Mutations in a nanobody directed at a Bacillaceae GAF domain protein

The target was a GAF domain-containing protein from Bacillaceae, possibly a single domain of the full protein. Its site was mainly helical and combined nonpolar, polar and charged side chains from near both ends of the chain. All structures here were modeled, so every effect on binding should be read as a prediction rather than a measurement.

Target sequence: MAELGEVLPVVKACQELMDTLDCDFVGLAFQNKIGPDIKWHVAVGNKNDKYNRSTVRYGKGIAGKVIASGRPLMITDFPNDIHGKILEHPIMLAEQLVSAYSAPMFFNGVPKGVLLVGKRSSYSFSDNEQAIVNKAAKSLEETVKISITF

Starting nanobody sequence: QVQLQESGGGLVQAGGSLRLSCAASGGTFSDYTMAWFRQAPGKAREFAAGISSSGDKTDYEDSVKGRFTISRDNAKNTMYLQMNSLKPEDTAVYYCAATTLDRLGKKLPIILVDYWGKGTQVTVSS

This is the structural model for those sequences.
Amino acid sequence: MAELGEVLPVVKACQELMDTLDCDFVGLAFQNKIGPDIKWHVAVGNKNDKYNRSTVRYGKGIAGKVIASGRPLMITDFPNDIHGKILEHPIMLAEQLVSAYSAPMFFNGVPKGVLLVGKRSSYSFSDNEQAIVNKAAKSLEETVKISITF
Amino acid sequence: QVQLQESGGGLVQAGGSLRLSCAASGGTFSDYTMAWFRQAPGKAREFAAGISSSGDKTDYEDSVKGRFTISRDNAKNTMYLQMNSLKPEDTAVYYCAATTLDRLGKKLPIILVDYWGKGTQVTVSS
Repeated sequence: MAELGEVLPVVKACQELMDTLDCDFVGLAFQNKIGPDIKWHVAVGNKNDKYNRSTVRYGKGIAGKVIASGRPLMITDFPNDIHGKILEHPIMLAEQLVSAYSAPMFFNGVPKGVLLVGKRSSYSFSDNEQAIVNKAAKSLEETVKISITF
Repeated sequence: QVQLQESGGGLVQAGGSLRLSCAASGGTFSDYTMAWFRQAPGKAREFAAGISSSGDKTDYEDSVKGRFTISRDNAKNTMYLQMNSLKPEDTAVYYCAATTLDRLGKKLPIILVDYWGKGTQVTVSS
């Protein structure tokens, strides 16, 4: 079962990460097993439930671009510092995020998920903060594998 | 590669004291943020106390604050946990933990730990 009581350790870890980074939002998104859709499965610091409707396709938005490239992506001043259309970034709009750093999560050597941290102000994540997010994403790969079906 | 070894666990009566040690080898001890985690029977492993690489900042889980004192001696590559006024609820396996990541003055999340010790049992009888 996808909800075999394992989501709570992931939510707790995301909450601890949010506190550690003093950021406003932490989320996990995963590409569906079938098809190109990427959905947000976990959110902490969310203003409401709109993150559930912030689905993007492979290659689109911060989550889609990170999954497609397998490399982290940082936005420091949304929407002023993005390429492409503002509407391709529904999570940024839904959560009123102005800055974000997103790291890929690998499953069987393939990037199929992202960990995103964000703030509701312009912000450039330091090398140390990026390392924290990258380490958290790597550590969560095993916890998510046990806890969340996608 | 850092190796961590805990010692000082044992059986103690409620109200008593124990001092845990964590000896580190490999790597440069003064580069590491260090922490003690504990895992009670049937429970998740949880943060108990943490200390910055220089030793100038400490943090404690609320349930141990005022009773436990974390310290380190970088010359001896050793971290300590002085546990006073022990309660049966403190019964757990205590783990030494290390990371090179800066905690930013916060409790160390379990997902950011790079190295674990093997644990030492602390049992507090009533």

Residues were numbered sequentially along each chain, not by an antibody scheme. The starting nanobody met the target through its third complementarity-determining loop (CDR3), where all the mutations lay. Each variant was made from the best design so far, initially the starting nanobody, and compared with it.

The first variant was K106R. The binder's Lys106 had rested against target Thr20 and donated a hydrogen bond to the backbone of Asp19. Predicted affinity fell, and the mutation was dropped. The variant could not be placed reliably on the target. Arginine keeps the positive charge, but its broad, flat guanidinium group may have fitted poorly where lysine's compact amine reached a backbone carbonyl.

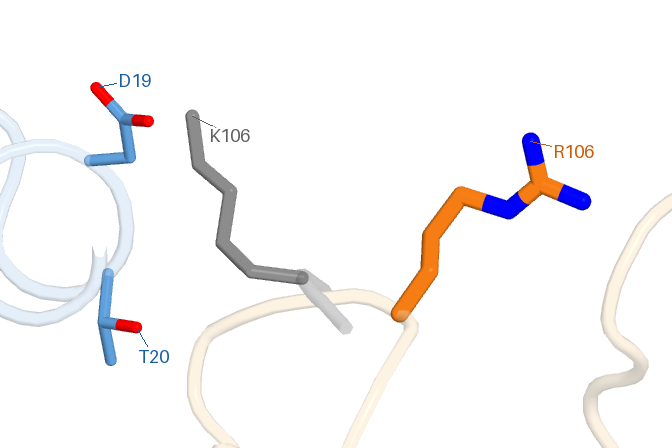
K106R beside target Asp19 and Thr20, with the old side chain in gray, the new one in orange and target residues in blue. Throughout, dashed lines are the polar contacts of just the one model drawn; the discussion ignores those that don't recur across predictions.

D102Y replaced a binder aspartate that only grazed target Asn128 and Ile132. Predicted binding was essentially unchanged, and Asp102 was retained. The tyrosine merely brushed Asn128, suggesting that the ring found no useful surface to cover.

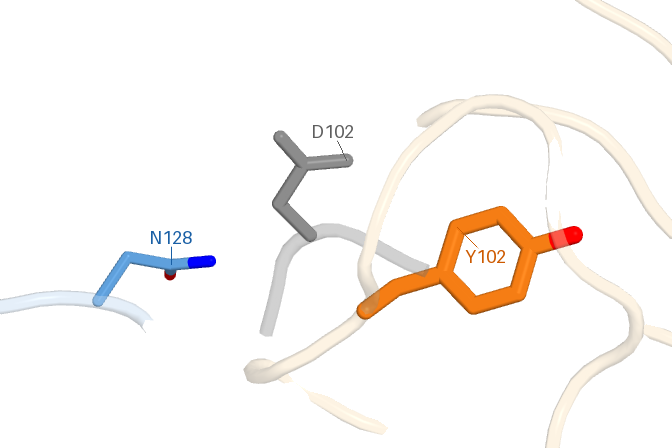
D102Y with target Asn128.

L112Y altered a binder leucine that lay against Ile132, Lys135 and Ala136 on a target helix. The mutation was predicted to impair binding and was not kept. No dependable binding pose emerged. A space suited to leucine may have been too tight for a longer, rigid ring with a polar tip.

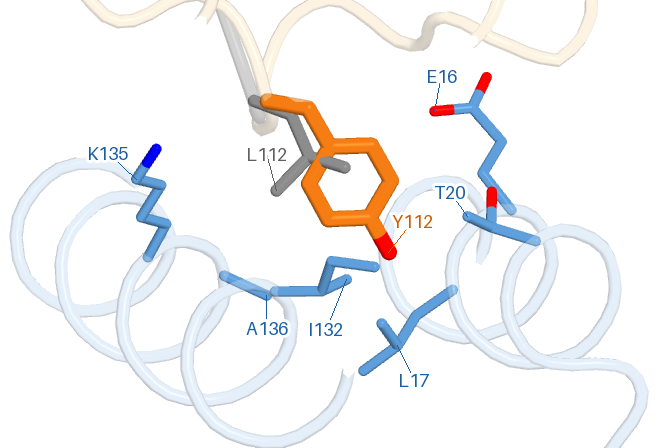
L112Y among target residues including Ile132, Lys135 and Ala136.

In L104P+P109G, the binder gave up a leucine touching target Leu21 and Ile132 and a proline touching Glu16. Predicted binding was weaker, so both mutations were discarded. The position of the nanobody became uncertain. Proline restricts the backbone and glycine frees it, so the pair may have reshaped the loop, but their effects could not be separated.

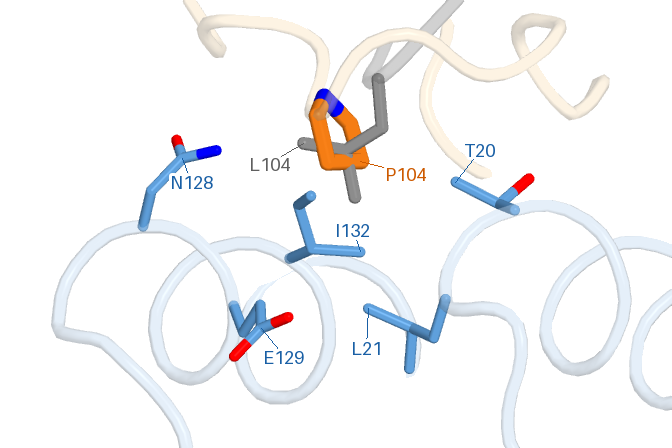
L104P with nearby target residues, including Leu21 and Ile132.

L101F+P109I changed the binder's Leu101, which sat against target Ala131, Ile132 and Lys135, together with Pro109 next to Glu16. The pair was expected to hurt binding and was set aside. The model did not settle on a trustworthy complex. Phenylalanine could have crowded the helix, or the loop could have missed proline's rigidity, and neither mutation was tested alone.

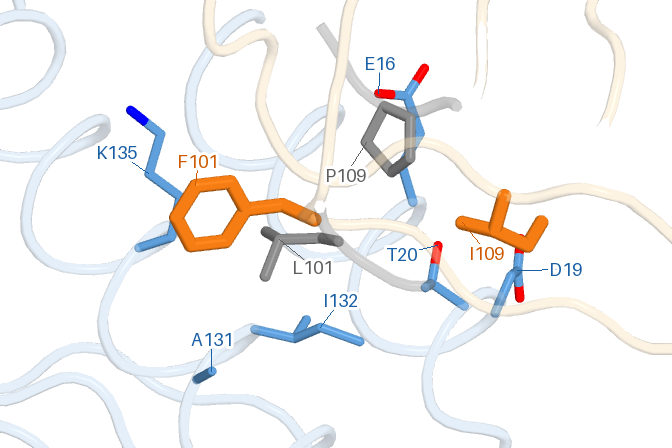
L101F+P109I laid onto the earlier design's pose, near target Glu16, Ala131, Ile132 and Lys135.

L104Q put a polar side chain in place of the binder leucine that contacted target Leu21 and Ile132. Predicted affinity rose, and this became the best design so far. Gln104 made no persistent contact with the target, and the binder's Lys106 no longer rested against Thr20. These losses did not explain the gain, although they suggested that a hydrophobic contact at position 104 was dispensable.

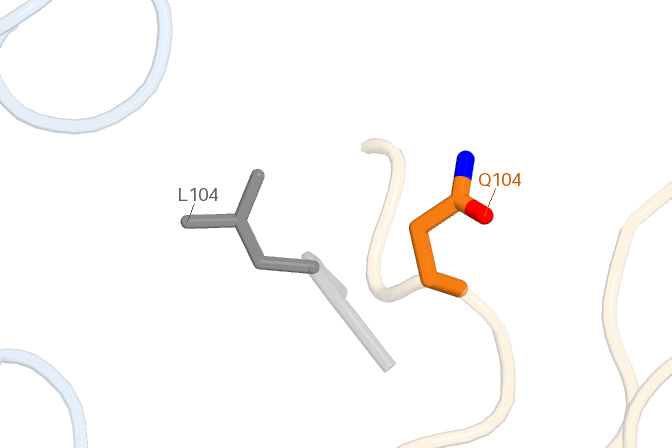
L104Q with the old binder laid onto the new pose and no target residue close enough to be drawn.

L112Y was then made on the L104Q background, again replacing the binder leucine that contacted target Ile132, Lys135 and Ala136. Predicted binding weakened, and Leu112 stayed. As before, the tyrosine variant lacked a reliable pose. The same result on two backgrounds supported the inference that this spot had little room for the ring.

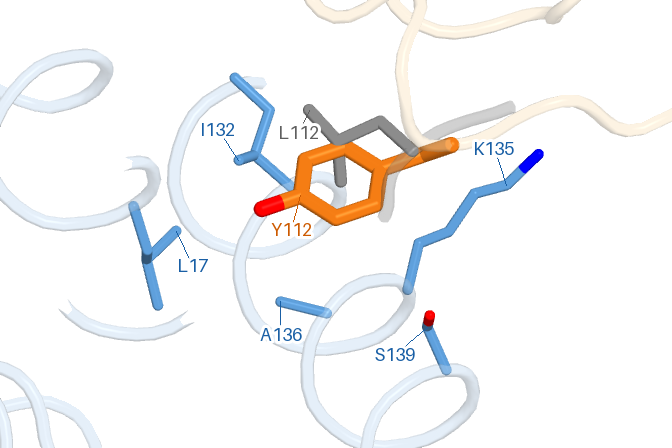
L112Y on the L104Q background, near target Ile132, Lys135, Ala136 and Ser139.

T100K exchanged a binder threonine that lightly touched target Lys135. Predicted affinity held about level, and the mutation was not adopted. Lys100 formed no lasting contact with the target. Its flexible side chain could probably turn toward solvent, avoiding the like charge of Lys135.

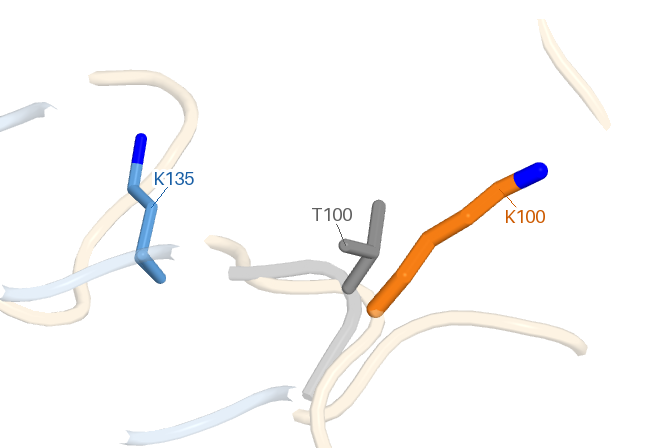
T100K with target Lys135.

L101S+D114E changed the binder's Leu101, which covered target Ala131, Ile132 and Lys135, and its Asp114, which lay against Lys135 and formed a salt bridge with it. Predicted affinity fell sharply, and the pair was rejected. No credible pose remained. Serine offers little nonpolar surface, and glutamate carries its charge one carbon farther out than aspartate. Both the hydrophobic contact and the salt bridge may therefore have suffered, in unknown proportions.

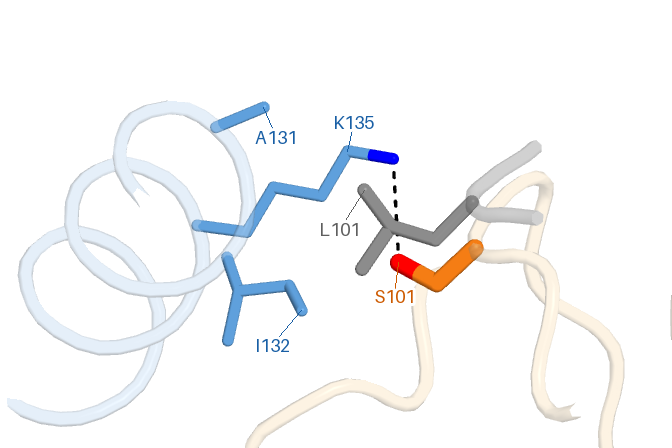
L101S with target Ala131, Ile132 and Lys135.

R103L replaced a binder arginine that made only glancing contact with target Thr20 and Ile132. The mutation was predicted to improve binding, and L104Q+R103L became the best design so far. Leu103 settled against Ile132, while the binder's Leu112 lost its contact with that residue. Elsewhere in the loop, Lys107 came to lie against target Glu16 and gained a backbone hydrogen bond to Thr20, and Ile110 gained one to Glu16. Leucine probably suited the nonpolar Ile132 better than a charged arginine had, and may have helped seat the rest of the loop.

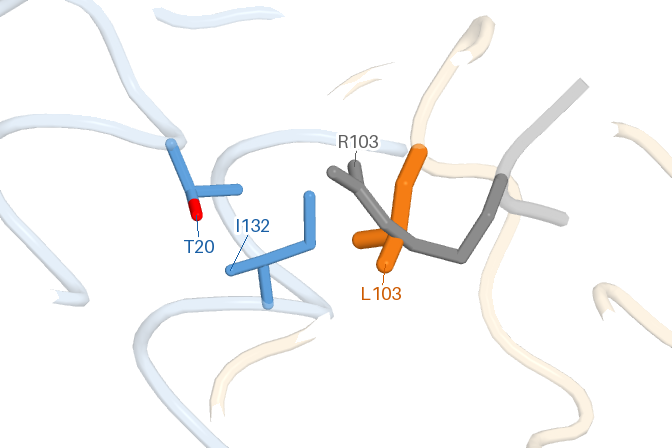
R103L with target Thr20 and Ile132.

I110A shortened a binder residue that met the target through a backbone hydrogen bond to Glu16. It made little difference to predicted binding, and Ile110 was kept. Ala110 only skimmed Glu16, and the binder's Lys107 no longer lay against that residue. Neither these contacts nor the isoleucine side chain appeared to contribute much.

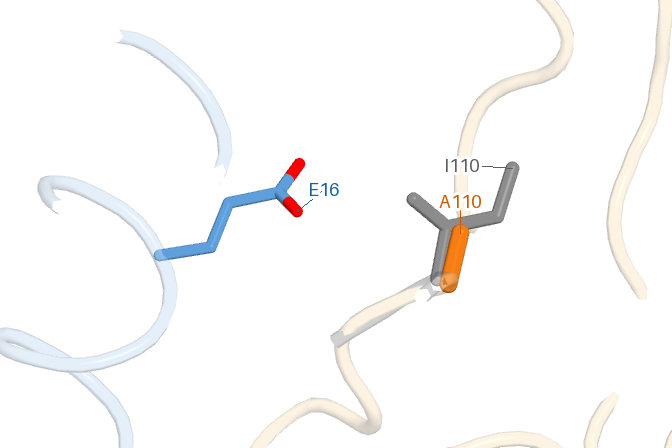
I110A with target Glu16.

K107I removed a binder lysine that lay along target Glu16, formed a salt bridge with it and made a backbone hydrogen bond to Thr20. Predicted binding was weaker, so the lysine remained. Ile107 preserved the backbone bond and leaned against Thr20, but lost the interactions with Glu16. The added nonpolar contact apparently could not make up for the charge pair.

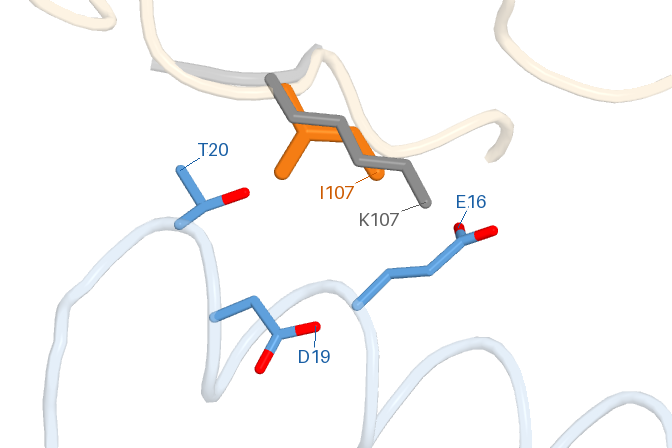
K107I with target Glu16, Asp19 and Thr20.

I111L altered a binder isoleucine that nestled against target Ala13, Ala136 and Leu140, with its backbone hydrogen-bonded to Ser139. Predicted affinity was about the same, and the mutation was not carried forward. Leu111 kept those interactions and also pressed against Ser139. Along the loop, the binder's Lys107 lost its packing with Glu16, and the backbone bonds from Lys107 to Thr20 and from Ile110 to Glu16 disappeared. The nonpolar patch seemed to accept either branching pattern in a side chain of this size.

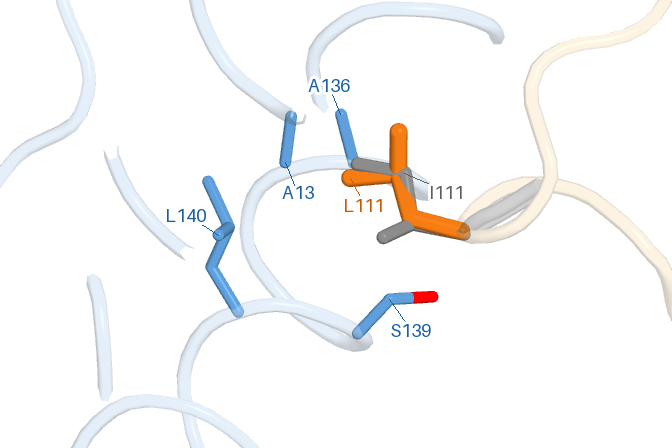
I111L with target Ala13, Ala136, Ser139 and Leu140.

T100K+Q104G combined mutations at the binder's Thr100, which grazed target Lys135, and Gln104, which had no consistent target contact. Predicted binding was stronger, and both were carried into the best design so far. Neither new residue engaged the target steadily. The binder's Lys106, however, gained hydrogen bonds to the backbones of Asp19 and Thr20, and Leu112 regained contact with Ile132. Meanwhile, Lys107 lost its packing with Glu16 and its backbone bond to Thr20, and Pro109 lost contact with Thr20. Glycine may have let the loop adopt a more favorable turn. T100K alone had been neutral, but on an earlier background, so the gain could not be assigned to either mutation.

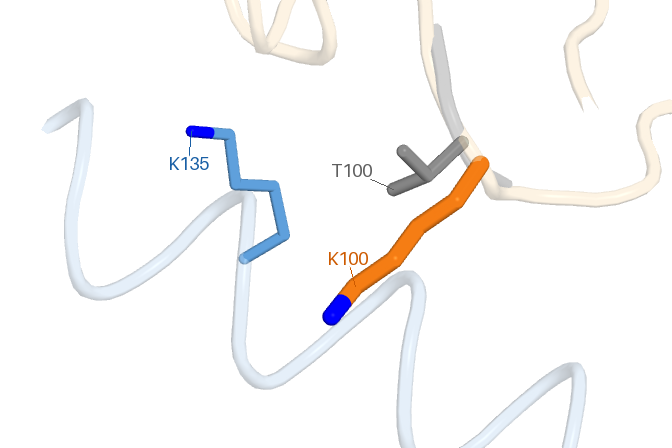
T100K, from the T100K+Q104G variant, with target Lys135.

I110A was repeated on this background, where the binder's Ile110 only brushed target Glu16. It was expected neither to help nor to hurt binding appreciably, and was not retained. Alanine made the same marginal contact, again suggesting that the side chain here mattered little.

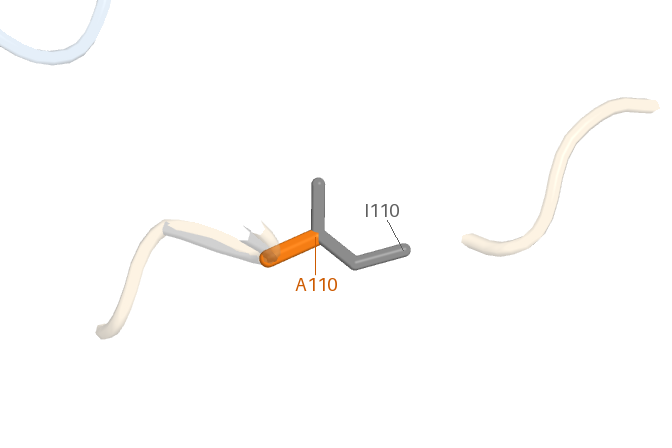
I110A on the updated background, with no target residue close enough to be drawn.

The best design overall was T100K+R103L+L104G relative to the start, with position 104 having passed through glutamine. Its predicted binding was far stronger than that of the starting nanobody, and its interface was modeled with confidence.

Final nanobody sequence: QVQLQESGGGLVQAGGSLRLSCAASGGTFSDYTMAWFRQAPGKAREFAAGISSSGDKTDYEDSVKGRFTISRDNAKNTMYLQMNSLKPEDTAVYYCAATKLDLGGKKLPIILVDYWGKGTQVTVSS

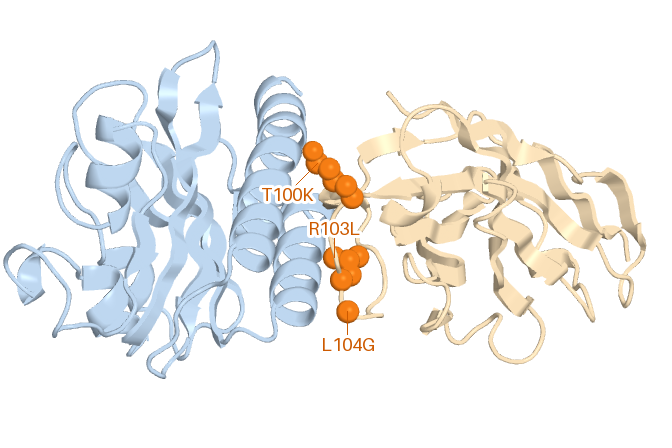
The whole final complex, with the target in pale blue, the binder in pale orange and side chains that differ from the start as orange spheres.

Taken together, the predictions favored medium-sized aliphatic side chains against the target's nonpolar helical surface. The binder's Leu101, Leu103 and Leu112 gathered around target Ile132, with Leu101 also reaching Ala131 and Lys135, and Leu112 reaching Lys135 and Ala136. Isoleucine or leucine at binder position 111 covered Ala13 and Ala136 while its backbone bonded to Ser139. Polar interactions flanked this core. The binder's Lys106 bonded to the backbones of Asp19 and Thr20, Lys107 paired with Glu16, Asp114 paired with Lys135, and the backbone of Asp102 bonded to Asn128. Pro109 rested against Glu16.

The predictions also favored glutamine over leucine at binder position 104, and glycine there in the company of Lys100, although neither residue held a target contact. Positions 100, 102 and 110 tolerated the substitutions tried. The mutations to avoid were tyrosine at 112, arginine at 106 and isoleucine in place of the charge at 107. Leu101, Pro109 and Asp114 appeared worth preserving, with less certainty because they were changed only in double mutants.